Designing a minibinder against UPF0301 protein BA177_03225

The target is UPF0301 protein BA177_03225, and the binder is a helical protein of 86 residues. The site is a patch of strands and loops on the target, with both hydrophobic and charged side chains. Every structure and every effect on binding described here is computed, and none has been measured.

Target sequence: MEISSALNNQLLIAMPGMADPNFNATVTLICEHNEEGALGIIINRPLNLQLGGLFEQISISSNNQKLIKTPVLHGGPVAQDRGFVLHSAGFKFDSSVTVSADIQLTLSRDILDAIAKGDGPEKNVVALGYAGWEAGQLEAEILANSWLNVAATPEIVFDVPYADRWQVATRLLGIDVSQLSPDAGHA

Starting binder sequence: SEEEEAAEEAQYSEEDREALAELREERAEIEAIADYIEENPGEVSEESREEFRRRAEAFVTPVAQALNENPSPIFRRLWLFGVRYL

Predicted starting complex, target first:
């Protein structure tokens, strides 16, 4: 039986027994999942770097004091020197792709210029790096009970405080994850 | 799936099929270069690695733009392939 449905727009919730320091206690938004593998952005690991600091590094000016104090997120261990921006839909930046009806992912610098000028998407999250899975890898990890998954909402991706996102995502499943066995990977 | 991709390609004009063929050729070239770099890490300069990343970006950008016009399983696979080399 093939897992026919892609996990696009799913939140991966790291199970409590996850030992990999790249992913323990994380919530990851899967932006693409297909026969080539998968790509996701961790949404609950803020960096010490703020958006103002990032703007300085890439020579973008902004005088929006709230914007420049926004944390940049650690999106994952791959390509940590590149920005990946999750944002509200309705835009066509140079390298934008749809995640859901409400969420886009943009990899091009033009979105950062727009955000700095106040012309960008109303809601956005700027991350450095991404989480990657090779062909078949995510499917195997799900079958091994490394992750729970639940459909993302824009509220969790953009609005819920970072420290609360893991717990809020588990509540979308309607279960108490603290009662799950760390070795439930019997599948 | 192969069935979805076959159905998608059946709707393509000759121009679109030619553009897709060019993307598939570029994918094969990128993959061969990536394999070479992986097999010969000490023989590839940082400048060459940067040129390869720029080539991957030049591949990803038009693929993403095509996806903004129409959903496409073929192009989503090409997109994910290319992003891995950024």
């Amino acid at each position: 039986m093939e897992i026919s449905s892609a996990l696009n727009n799913q939140l991966l919730i790291a199970m409590p027994g996850m030992a990999d320091p790249n992913f323990n206690a994380t919530v990851t938004l899967i932006c693409e999942h297909n026969e080539e593998g998968a790509l996701g952005i961790i949404i609950n690991r803020p960096l010490n770097l703020q958006l103002g600091g990032l703007f300085e590094q890439i020579s973008i000016s902004s005088n929006n004091q709230k914007l420049i104090k926004t944390p940049v997120l650690h999106g994952g261990p791959v390509a940590q020197d590149r920005g990946f921006v999750l944002h509200s839909a309705g835009f066509k930046f140079d390298s934008s792709v749809t995640v859901s009806a409400d969420i886009q992912l943009t990899l091009s610098r033009d979105i950062l210029d727009a955000i700095a000028k106040g012309d960008g998407p109303e809601k956005n999250v700027v991350a450095l790096g991404y989480a990657g899975w090779e062909a078949g890898q995510l499917e195997a990890e799900i079958l091994a009970n490394s992750w729970l998954n639940v459909a993302a909402t824009p509220e969790i991706v953009f609005d819920v405080p970072y420290a609360d996102r893991w717990q809020v995502a588990t509540r979308l499943l309607g279960i108490d994850v603290s009662q799950l066995s760390p070795d439930a990977g019997h599948a | 799936s192969e069935e979805e991709e076959a159905a998608e390609e059946a709707q393509y004009s000759e121009e679109d099929r030619e553009a897709l063929a060019e993307l598939r050729e570029e994918r094969a070239e990128i993959e061969a270069i990536a394999d070479y770099i992986e097999e010969n890490p000490g023989e590839v300069s940082e400048e060459s690695r940067e040129e390869f990343r720029r080539r991957a970006e030049a591949f990803v950008t038009p693929v993403a733009q095509a996806l903004n016009e129409n959903p496409s399983p073929i192009f989503r696979r090409l997109w994910l392939f290319g992003v891995r080399y950024l």

At the start, the binder's fourth helix lies across target Glu32, Glu36 and Leu39, while its third helix reaches target Arg82 and the loop from Asp94 to Ser96. Each round alters the current lead, which is initially this starting design.

The first round makes the substitution F81M in the fourth helix, which is predicted to be neutral. Binder Phe81 only grazes target Glu36, and methionine makes no lasting contact. Binder Trp79 also loses touch with target Leu107. The ring at position 81 seems to contribute little, and the lead is unchanged.

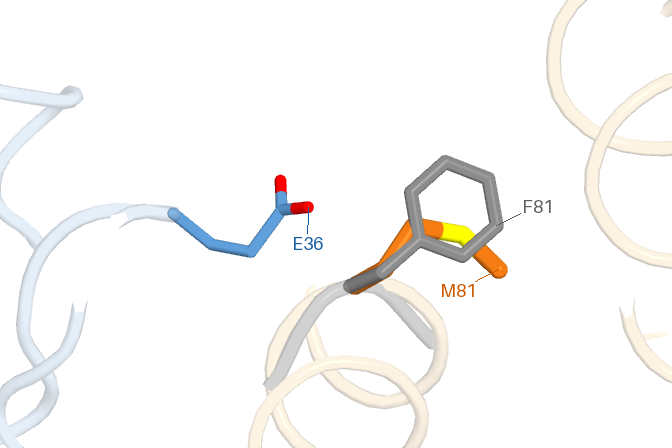
F81M beside target Glu36, with the old side chain in gray, the new one in orange and target residues in blue. Dashes in these pictures mark polar contacts in a single prediction; the discussion ignores those that don't recur across predictions.

The next round combines E57A with R84E, and computed binding goes down sharply. In the lead, Glu57 of the third helix forms a salt bridge with target Arg82, and Arg84 of the fourth donates hydrogen bonds to the backbone of target Glu36 and Trp133. Alanine cannot form that bridge, and glutamate cannot donate those bonds. The variant cannot be placed reliably on the target, so the loss cannot be apportioned, and the pair is dropped.

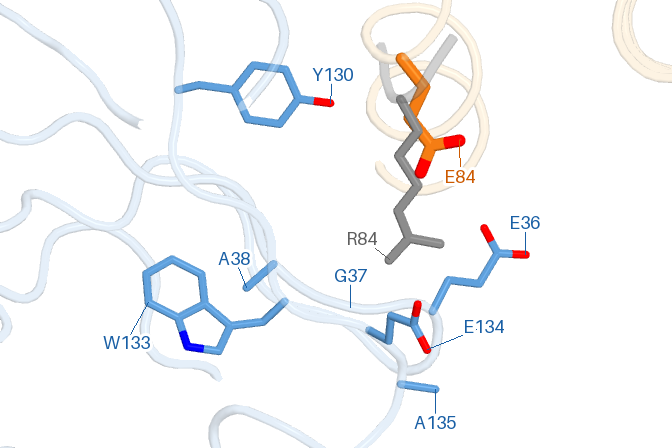
R84E with target residues including Glu36, Tyr130, Trp133 and Glu134.

Pairing S1E with R84E gives what is expected to be a much weaker binder. The backbone hydrogen bond from binder Ser1 to target Glu35 gives way to a close approach of negative charges, and binder Glu4 also comes near Glu35. Binder Glu84 merely brushes target Glu36 and Tyr130, while binder Arg77 loses its salt bridge to Glu36. Adding negative charge opposite an acidic loop is a plausible cause, though neither substitution is isolated. Both are discarded.

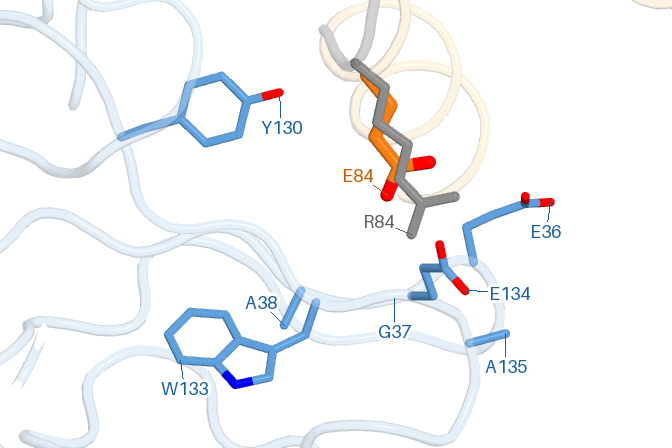
R84E among target Glu36, Gly37, Ala38, Tyr130, Trp133 and Glu134.

T61R and F81N together are predicted to be strongly deleterious. Arg61, in the binder's third helix, rests against target Asp94, which threonine hardly reached, and binder Asn81 makes closer contact with target Glu36 than phenylalanine did. These added contacts do not explain the decline. The lead stays as it is.

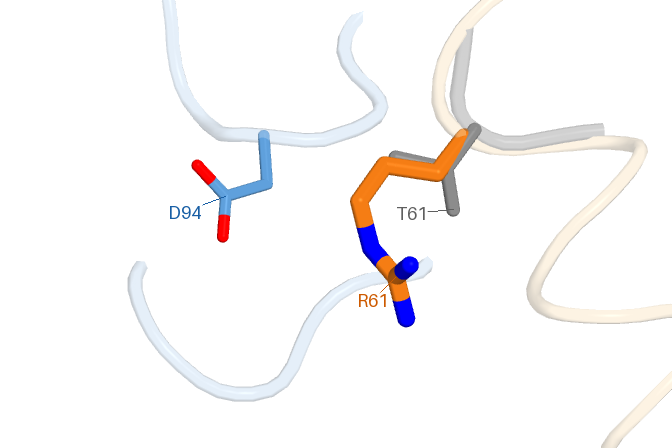
T61R next to target Asp94.

With W79L and V83F, both in the fourth helix, computed binding falls steeply. Binder Trp79 normally spreads over target Glu32, Leu39, Val97, Leu105 and Leu107, with binder Val83 alongside on Leu39 and Leu107. The variant has no dependable bound arrangement. Leucine may underfill the space left by tryptophan, phenylalanine may crowd the space suited to valine, or both. Neither is kept.

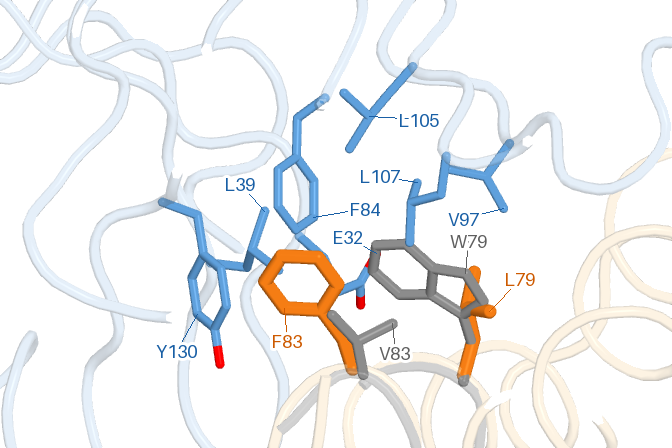
W79L and V83F, with the variant superposed on the earlier design's pose, near target Leu39, Phe84, Val97, Leu105 and Leu107.

The following round introduces Q65K and N68Q in the third helix, and computed binding goes up. Binder Gln65 donated a hydrogen bond to the backbone of target Asp94, whereas lysine lies against that residue and forms a salt bridge with it. Binder Asn68 touched target Ser96 and bonded to its backbone. Glutamine, longer by a methylene group, keeps that bond, adds one to the backbone of target Phe93 and leans on target Lys92. Charge pairing, longer reach or both may account for the gain, which comes although binder Val83 loses contact with target Leu107. This variant becomes the current lead.

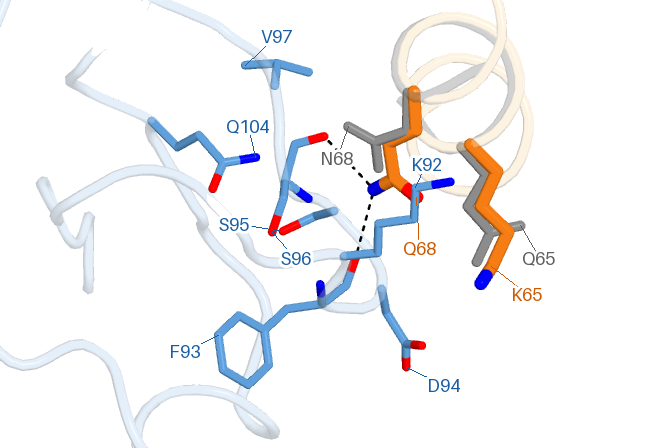
Q65K and N68Q along the target segment from Lys92 to Val97.

E57I, made alone, is expected to give a far weaker binder. Isoleucine abolishes the salt bridge to target Arg82 and finds no other steady partner. A new bridge from binder Arg53 to target Asp81 and restored contact between binder Val83 and target Leu107 do not compensate. This suggests that the acidic group at position 57 matters, and the lead retains it.

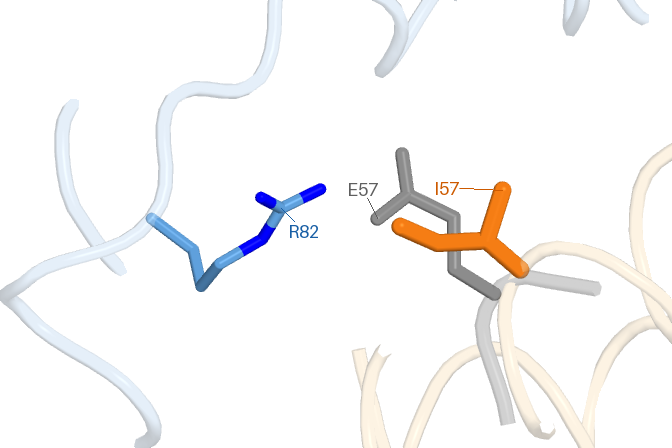
E57I opposite target Arg82.

At the same position, E57D leaves computed binding essentially unchanged. Aspartate is shorter than glutamate but still forms the salt bridge with target Arg82. Taken with the isoleucine result, this implies that charge counts for more here than exact length. The lead keeps Glu57.

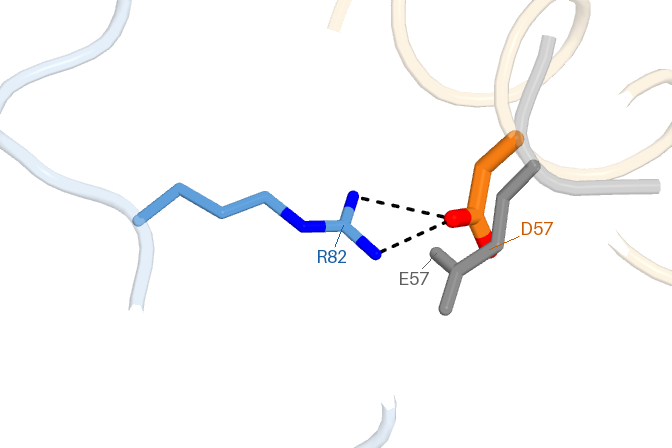
E57D and target Arg82.

The combination of E4R and Q68I is predicted to be highly deleterious. In the binder's first helix, Arg4 gains a salt bridge to target Glu35, where glutamate had no regular partner. Binder Ile68 still touches target Lys92, but its hydrocarbon side chain cannot hydrogen bond to the backbone of target Phe93 and Ser96. Losing those bonds is the likelier cause, although the substitutions are not tested separately. The pair is set aside.

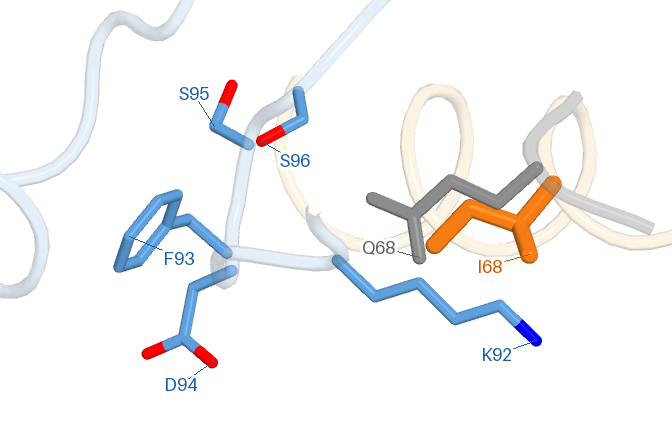
Q68I beside target Lys92, Phe93, Asp94, Ser95 and Ser96.

E5D, in the first helix, yields what is expected to be a stronger binder. Neither glutamate nor aspartate at this position stays in contact with the target. Elsewhere, binder Trp79 regains contact with target Leu39, which had lapsed in the previous lead. Any effect is presumably indirect, and the contacts do not reveal how it arises. Asp5 joins Lys65 and Gln68 in the current lead.

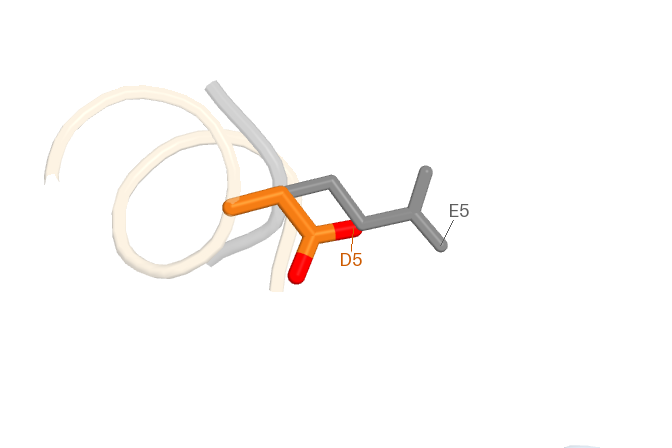
E5D, with no target residue near enough to be shown.

When R77A and F81I are made in the fourth helix, computed binding goes down. In the current lead, Arg77 lies along target Asn34, Glu35 and Glu36 and forms a salt bridge with Glu35. Alanine only skims this loop, and binder Asp5 now sits near the similarly charged Glu35. Binder Ile81 gains contact with target Glu36. Removing a positive charge from the acidic loop probably contributes, but a cost from isoleucine cannot be excluded. Neither substitution is carried forward.

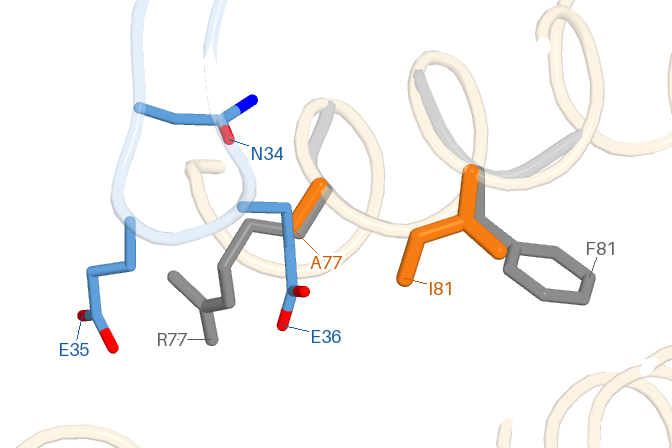
R77A and F81I facing target Asn34, Glu35 and Glu36.

R84K is predicted to be neutral. The binder gives up arginine's hydrogen bonds to the backbone of target Glu36 and Trp133, and lysine forms a salt bridge with target Glu134 instead. Since both variants containing Glu84 fared poorly in prediction, a reasonable inference is that this position suits a positive side chain, with some freedom in its partners. Arg84 remains in the lead.

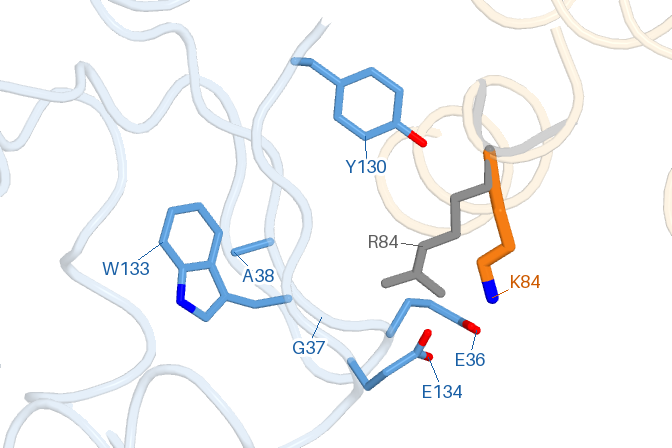
R84K near target Glu36, Tyr130, Trp133 and Glu134.

Computed binding holds about level with E14P and A32E. Both positions are in the binder's second helix, and neither engages the target consistently before or after substitution. That probably explains why such large changes in chemistry register so little. The lead is retained.

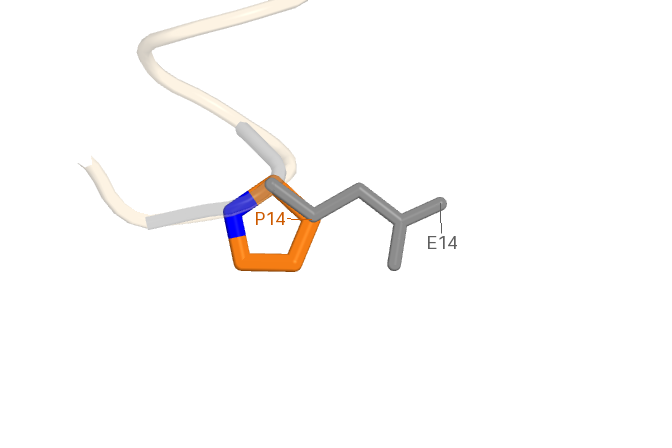
E14P, with no target residue close enough to appear.

The substitution L80I, in the fourth helix, sends computed binding sharply down. Binder Leu80 nestles against target Glu32, Glu36, Gly37, Ala38 and Leu39. Isoleucine keeps most of these neighbors but loses Gly37, and binder Arg84 loses its hydrogen bond to the backbone of target Trp133. The two side chains are isomers, so shape is the likely issue: isoleucine branches nearer the backbone and may seat the helix differently. Leu80 stays.

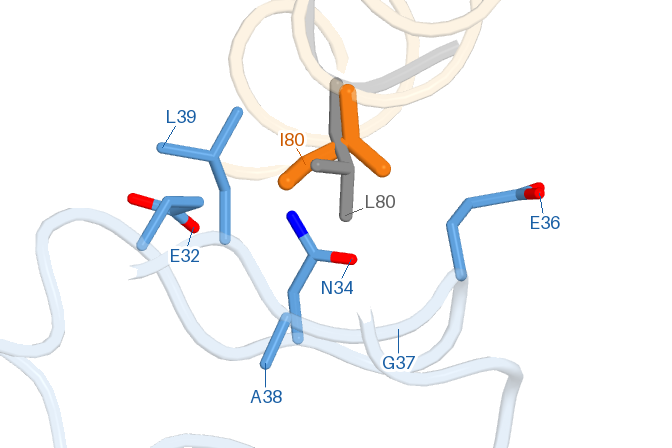
L80I against target Glu32, Asn34, Glu36, Gly37, Ala38 and Leu39.

R27Q, in the second helix, is expected to bind about as well as the current lead. The salt bridge from binder Arg27 to target Glu36 disappears, and glutamine makes no replacement contact. Unlike the bridge at position 57, this one appears dispensable, perhaps because other binder residues still engage Glu36. The substitution is not adopted.

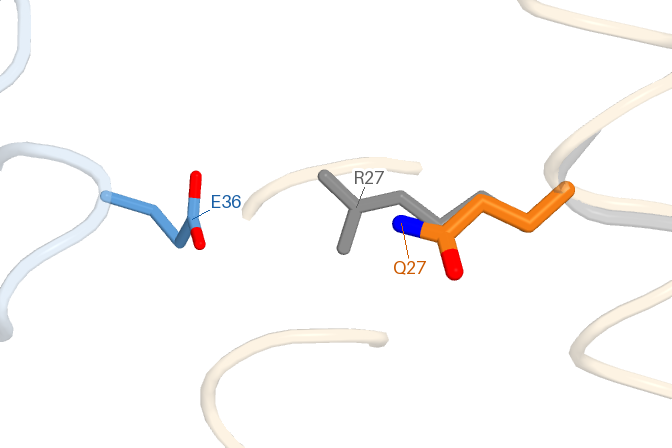
R27Q and target Glu36.

The best design overall carries E5D, Q65K and N68Q. It is predicted to bind more strongly than the starting design, and its interface is modelled with confidence.

Final binder sequence: SEEEDAAEEAQYSEEDREALAELREERAEIEAIADYIEENPGEVSEESREEFRRRAEAFVTPVAKALQENPSPIFRRLWLFGVRYL

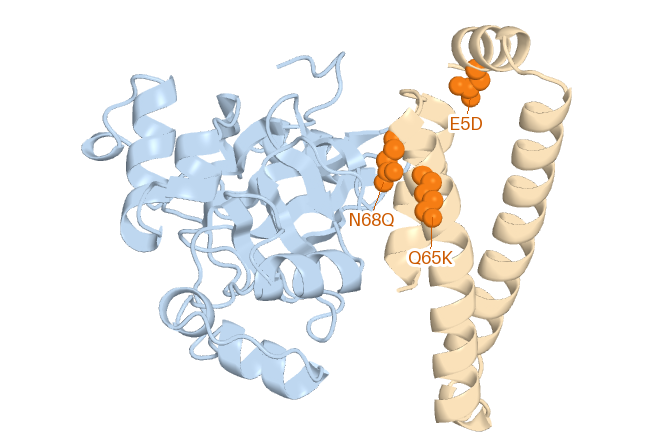
The whole final complex, with the target in pale blue, the binder in pale orange and the side chains that differ from the start as orange spheres.

Against this target, the predictions favor a closely fitted hydrophobic center on the binder's fourth helix. Leucine is preferred to isoleucine at position 80, and Trp79 and Val83, tested only together, are best left in place around target Leu39. Beside them, binder Arg76 pairs with target Glu32, although its importance is untested. Positive side chains appear to suit the nearby acidic loops, with arginine at binder position 77 and arginine or lysine at 84.

On the third helix, the predictions favor glutamate or aspartate at position 57, facing target Arg82, and the combination of Lys65 with Gln68. The glutamine's hydrogen bonds to the backbone of target Phe93 and Ser96 persist in the final model, whereas the lysine's salt bridge does not. Aspartate is favored at binder position 5 for reasons that remain unclear, while positions 14, 27 and 32 tolerate the changes tried and position 81 accepts methionine. The predictions argue against pairing Arg61 with Asn81, adding negative charge opposite target Glu35 and Glu36, replacing the polar groups at 57 or 68 with hydrocarbon, and reshaping the hydrophobic center.